User: The target is the putative damage-inducible protein DinB from Marinoscillum.

Target sequence: MNLREIIDQLNEVYDGEPWFGNSISTYLQEIEPELLSKHLGTGHSIGQIISHMIAWREYVIGKLTGLDLKIEVGGENDWESRQFEPADKTELYSKFKSTQKRLNSLLSEHTDELLGKTVPNHTITFEKLLCGIIQHDIYHLGQIYLLKSSK

Starting nanobody: QVQLQESGGGLVQPGGSLRLSCAASGFTFSNEFMYWVRQAPEKGLEWVSTIISTGLFTYYKDSVKGRFTVSRDNAKNTLYLQMNSLKPEDAAQYYCAKQKGDTVSLEEEDISRGQGTQVTVSS

Computed backbone of the complex, before any changes:
Amino acid sequence: MNLREIIDQLNEVYDGEPWFGNSISTYLQEIEPELLSKHLGTGHSIGQIISHMIAWREYVIGKLTGLDLKIEVGGENDWESRQFEPADKTELYSKFKSTQKRLNSLLSEHTDELLGKTVPNHTITFEKLLCGIIQHDIYHLGQIYLLKSSK
Amino acid sequence: QVQLQESGGGLVQPGGSLRLSCAASGFTFSNEFMYWVRQAPEKGLEWVSTIISTGLFTYYKDSVKGRFTVSRDNAKNTLYLQMNSLKPEDAAQYYCAKQKGDTVSLEEEDISRGQGTQVTVSS
């Protein structure tokens, strides 16, 4: 898969017409704010899952920025512990949209040569990382759909 | 309007420690990547550290890794840099910064920063 195809898939899942259902942007716009606190048992809430997706997108943005970055993956964990309230929906939507704009801007400055480079302080390539963030988004979007329907 | 105010600089001996703070206002601090950059005399801006919007991931220039720790308190709109084992080459004006718009560039025209706080390391 070349860089153009990866960028196209990132955009398709975010605000296009993905084969599996609603895009991330559509879902974030339409979700009832009261559902952000919804969880099953001791599991993570919908708001926490969205925040986790944002954090890993921001991780990728950080790895793509220059200047010999050394990455410390997650201090204690990669999940926010706070309880999300209905008013937090605007923040989560704004943050997610910002990650998409930043990923597009940054990736447009690279060529396919990026894909063969090893991620700083990691054993995988940028191809693996970028394909992985697409997979990570879809995986967690599926969890959110399940939680939403478990009323 | 974006406002960033750095504090906590000063004079320390080699091996000493300082904690820098940055008070932020005029934007949604919790939505932004935050950066520490520094400038020594007659040199350009040098990236030091990055922290993502939630604080869950942090990034460091190789020469400061293990000695500096960036953190943030989103409830207080404050960014921190704990600097330990300071060396003469760490002496600089330190700025907290955010990017303007959607770019990831750290060029001077692409960032908002405060007036900075001076760190001086001398024996």

Model: All structures and binding outcomes here are computed predictions, not measurements.

User: Does the binder attach better after S53E?

Model: No, it is predicted to attach far less well. Binder Ser53, in CDR2, hydrogen-bonds to target Glu58 through both backbone and side chain. Glutamate leaves no reliable pose, probably because it sets one negative charge against another.

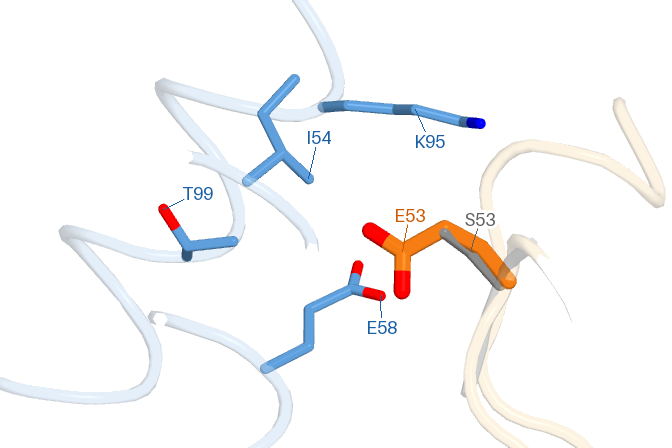
S53E overlaid on the earlier pose, with the old side chain gray, the new one orange, and target residues including Glu58 and Lys95 blue. Only one of the repeated predictions is pictured each time, with dashes for its possible hydrogen bonds; the text counts only contacts that most of the models share.

User: Is F57Y predicted to strengthen or weaken binding?

Model: To weaken it greatly. Binder Phe57, in CDR2, nestles among target Ala55, Trp56, Tyr59, Val73 and Asp78. With tyrosine, the binder's placement becomes uncertain, suggesting that this largely hydrophobic pocket cannot accommodate an added hydroxyl.

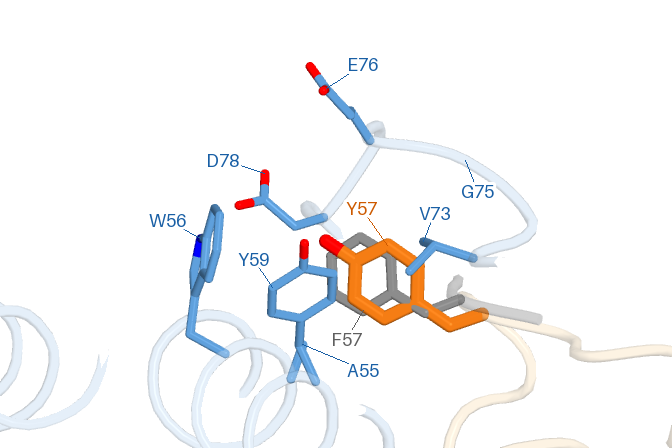
F57Y with target Ala55, Trp56, Tyr59, Val73 and Asp78.

User: Does L56M improve binding?

Model: No, predicted binding drops. Binder Leu56, in CDR2, lies against the target loop at Asp78, Trp79 and Glu80. Methionine touches target Trp56 instead, while binder Phe57 loses target Ala55 and Asp78, and binder Val104 loses target Thr65. Leucine's branched shape may fit the loop better.

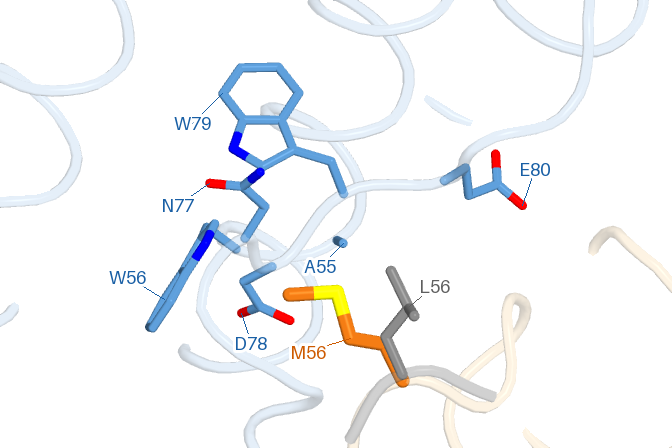
L56M with target Trp56, Asp78, Trp79 and Glu80.

User: After N31R, does the binder attach better?

Model: No, modelled attachment is much poorer. Binder Asn31, in CDR1, hydrogen-bonds to target Ser94, whereas the arginine variant finds no convincing pose. Repulsion from nearby target Lys95 may contribute.

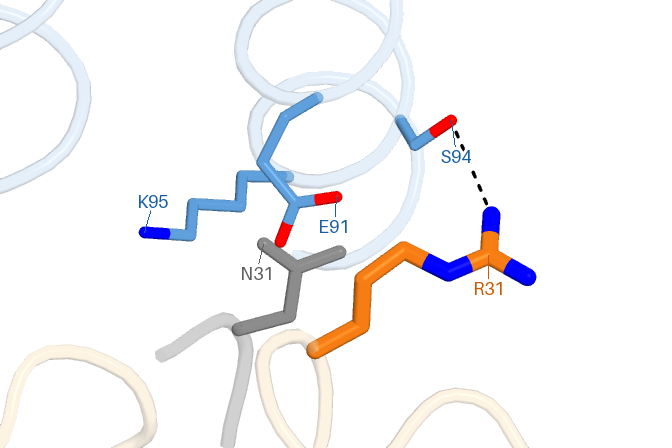
N31R with target Glu91, Ser94 and Lys95.

User: Does G101Y strengthen or weaken binding?

Model: Neither; predicted binding stays about the same. Neither glycine nor tyrosine makes lasting contact with the target from this CDR3 position, which probably explains the indifference. The starting design remains the baseline.

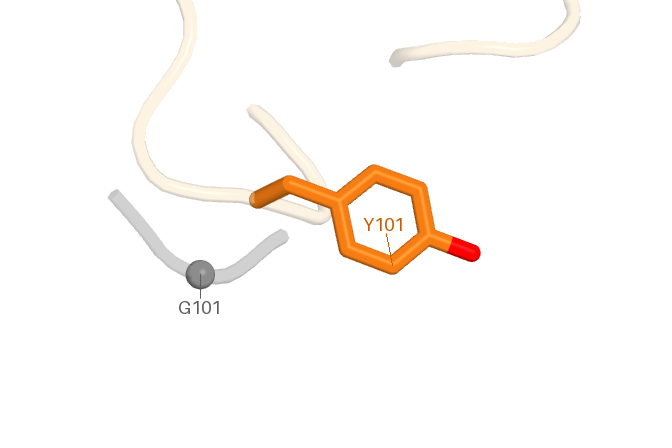
G101Y, with no target residue close enough to draw.

User: Does L56D make it bind better?

Model: No, computed binding is far worse. Binder Leu56's packing against the target loop gives way to an unsettled pose. Aspartate removes hydrophobic surface and is probably repelled by target Asp78 and Glu80.

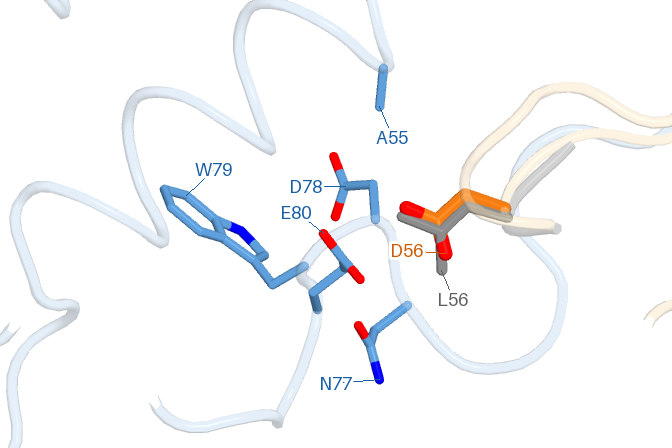
L56D overlaid on the earlier pose, with target Asp78, Trp79 and Glu80.

User: Is attachment better after N31W?

Model: Yes, it is predicted to be better, and this becomes the baseline. Binder Trp31 trades asparagine's hydrogen bond to target Ser94 for packing along the target helix at Glu91, Ser94 and Lys95. Its broad ring plausibly covers the carbon-rich parts of these polar side chains. Binder Ser53 also gains a hydrogen bond to target Lys95, though binder Val104 loses target Thr65.

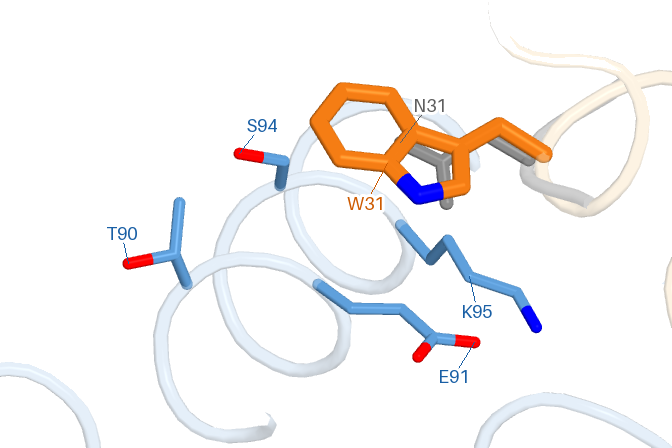
N31W with target Thr90, Glu91, Ser94 and Lys95.

User: On that baseline, does F57W strengthen or weaken binding?

Model: It weakens predicted binding sharply. Binder Trp57 keeps target Trp56 and Tyr59 but exchanges Ala55 and Asp78 for Ile71 and Val73. Together with F57Y, this suggests a pocket closely sized for phenylalanine.

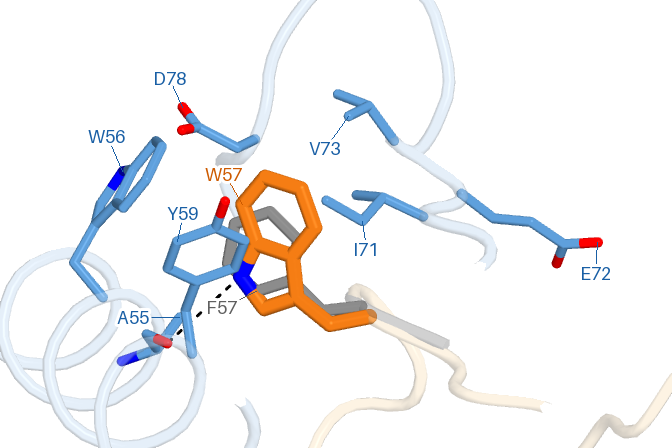
F57W with target Ala55, Trp56, Tyr59, Ile71, Val73 and Asp78.

User: Does Q99H help binding?

Model: No, predicted binding falls steeply. Binder Gln99, in CDR3, only grazes target Arg102, yet histidine leaves no dependable pose. So light a contact does not explain so large a loss.

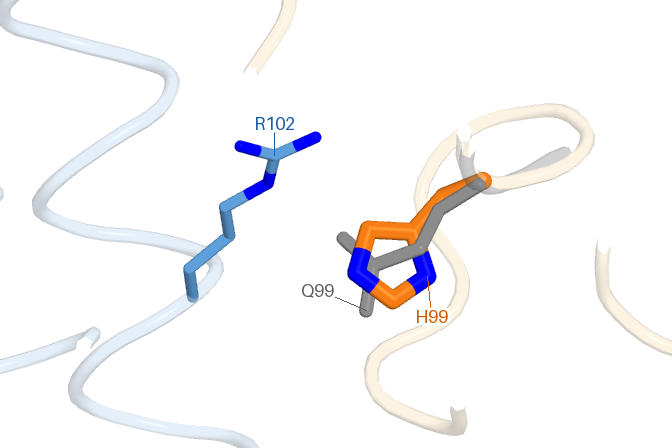
Q99H overlaid on the earlier pose, with target Arg102.

User: Does the binder attach better with L56H?

Model: No, it is expected to attach far less well. In this baseline, binder Leu56 rests on target Asn77, Asp78 and Trp79; the histidine variant cannot be placed with confidence. A flat, polar ring seems a poor substitute for a branched hydrocarbon.

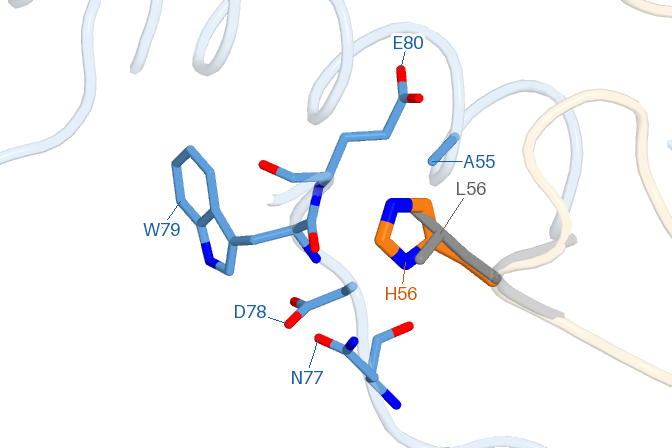
L56H overlaid on the earlier pose, with target Asn77, Asp78 and Trp79.

User: Is T58F predicted to strengthen or weaken binding?

Model: To strengthen it, so it joins N31W in the baseline. Binder Thr58, in CDR2, hydrogen-bonds to the backbone of target Gly74 through both its backbone and its side chain. Phenylalanine keeps the backbone bond and replaces the other with packing on target Gly74 and Gly75. Glycines leave the backbone exposed, probably offering the ring a surface to lie on.

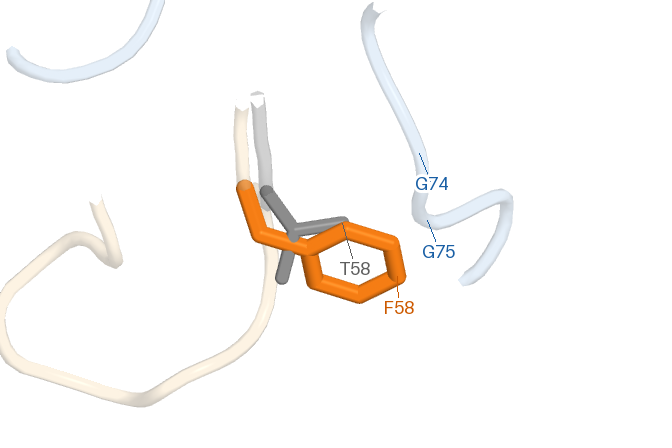
T58F with target Gly74 and Gly75.

User: Does W31L improve on that?

Model: No, modelled binding is much worse. Binder Leu31 still touches target Ser94 and Lys95 but loses Glu91. Binder Ser53 also loses its bond to target Lys95, although binder Val104 regains target Thr65. Hydrophobicity alone apparently cannot replace tryptophan's breadth.

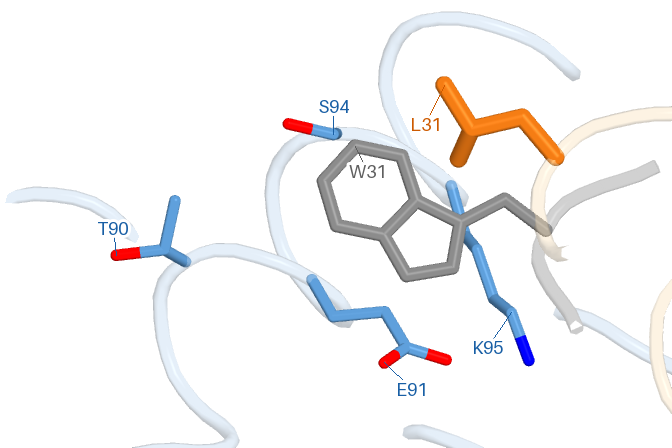
W31L with target Glu91, Ser94 and Lys95.

User: After V104E, is attachment better?

Model: No, it is predicted to be about as before, so the baseline stays. Like valine, glutamate at this CDR3 position contacts target Arg102 and Leu106, and it adds a salt bridge to that arginine. Binder Asp102, however, loses a hydrogen bond to target Ser98. That loss, or the cost of stripping water from a charge, may cancel the gain.

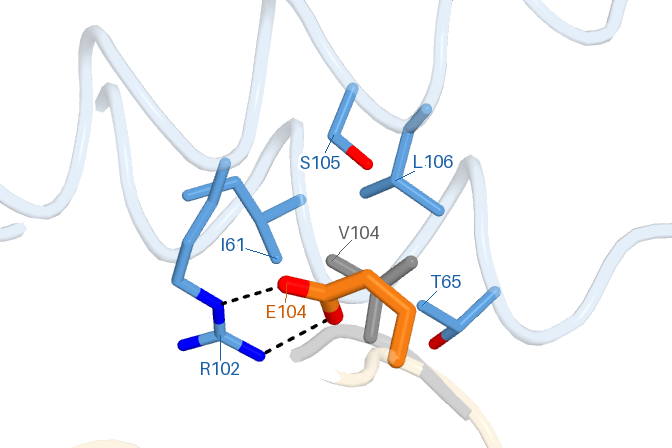
V104E with target Arg102 and Leu106.

User: Does W31H strengthen or weaken binding?

Model: It greatly weakens computed binding. Of tryptophan's target partners, binder His31 retains only Lys95, so the smaller ring seems unable to span the patch. Binder Asp102 and Val104 also lose target Ser98 and Arg102, respectively, while binder Tyr59 picks up target Glu72.

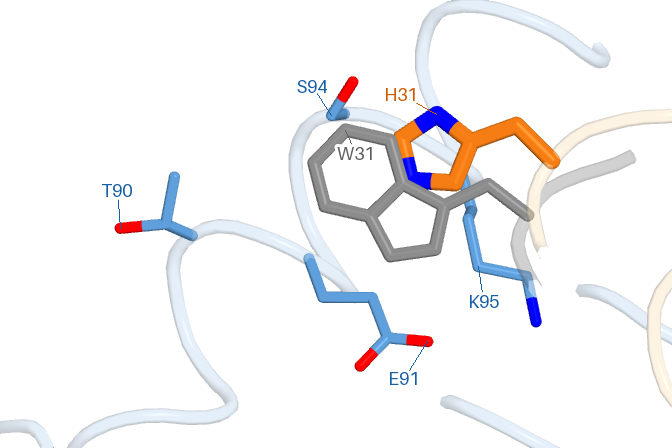
W31H with target Glu91, Ser94 and Lys95.

User: Does F33Y make it bind better?

Model: No, predicted binding is far worse. Binder Phe33, in CDR1, sits against target Glu58, Ile61 and Arg102, and no clear pose emerges with tyrosine. The hydroxyl may be crowded, or buried without a partner.

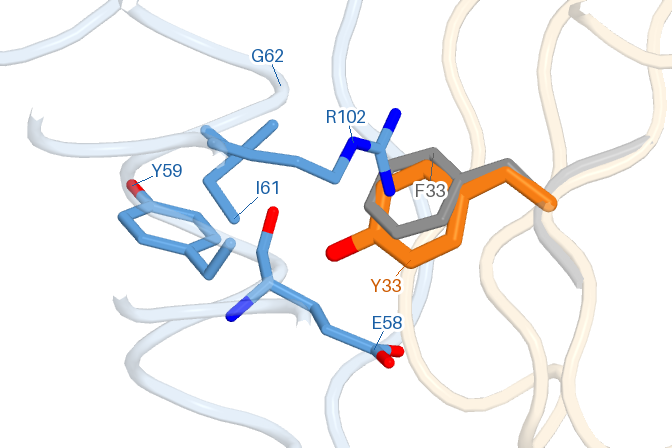
F33Y overlaid on the earlier pose, with target Glu58, Ile61 and Arg102.

User: Does the binder attach better after W31N?

Model: No, it is predicted to attach less well. This step restores the hydrogen bond to target Ser94 but gives up tryptophan's packing. Binder Asp102 loses its salt bridge to target Lys101, and binder Val104 loses target Arg102. The drop is smaller than with leucine or histidine, perhaps because the hydrogen bond partly compensates.

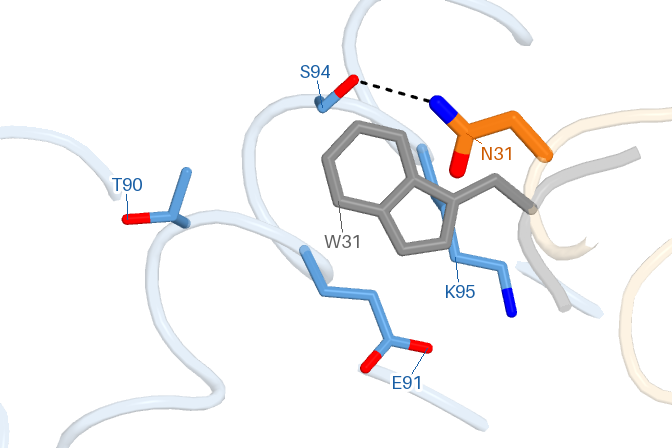
W31N with target Glu91, Ser94 and Lys95.

User: Which design comes out best overall?

Model: The one carrying N31W and T58F, which is predicted to bind far better than the start, with a confidently modelled interface.

Final sequence: QVQLQESGGGLVQPGGSLRLSCAASGFTFSWEFMYWVRQAPEKGLEWVSTIISTGLFFYYKDSVKGRFTVSRDNAKNTLYLQMNSLKPEDAAQYYCAKQKGDTVSLEEEDISRGQGTQVTVSS

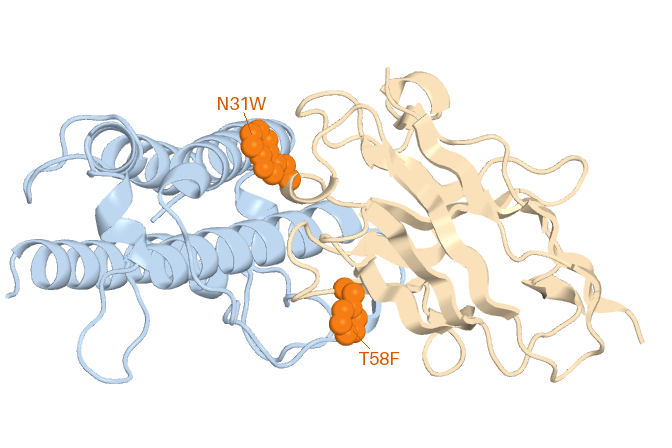
The final complex, with the target pale blue, the binder pale orange, and the N31W and T58F side chains as orange spheres.

User: What does this target want from a binder?

Model: The predictions favor a closely fitted CDR2. That means a small hydrogen-bonding Ser53 for target Glu58 and Lys95, a branched Leu56 against target Asn77 to Trp79, Phe57 in the pocket by target Trp56 and Tyr59, and an aromatic Phe58 over target Gly74 and Gly75. In CDR1, they favor a broad Trp31 on the helix around target Ser94, and Phe33 against target Glu58, Ile61 and Arg102.

CDR3 adds polar contacts, with binder Gln99 bonding to target Arg102 and binder Asp102 to target Ser98 and Lys101. Binder Trp47, Tyr59, Tyr60, Asp62 and Lys65 line the target stretch from Leu69 to Val73, though no step tests them. The binder tolerates tyrosine at 101 and glutamate at 104 without clear gain.

The predictions argue against acidic residues at binder positions 53 and 56, methionine or histidine at 56, added hydroxyls at 33 and 57, a larger ring at 57, histidine at 99, and arginine or smaller side chains in place of Trp31.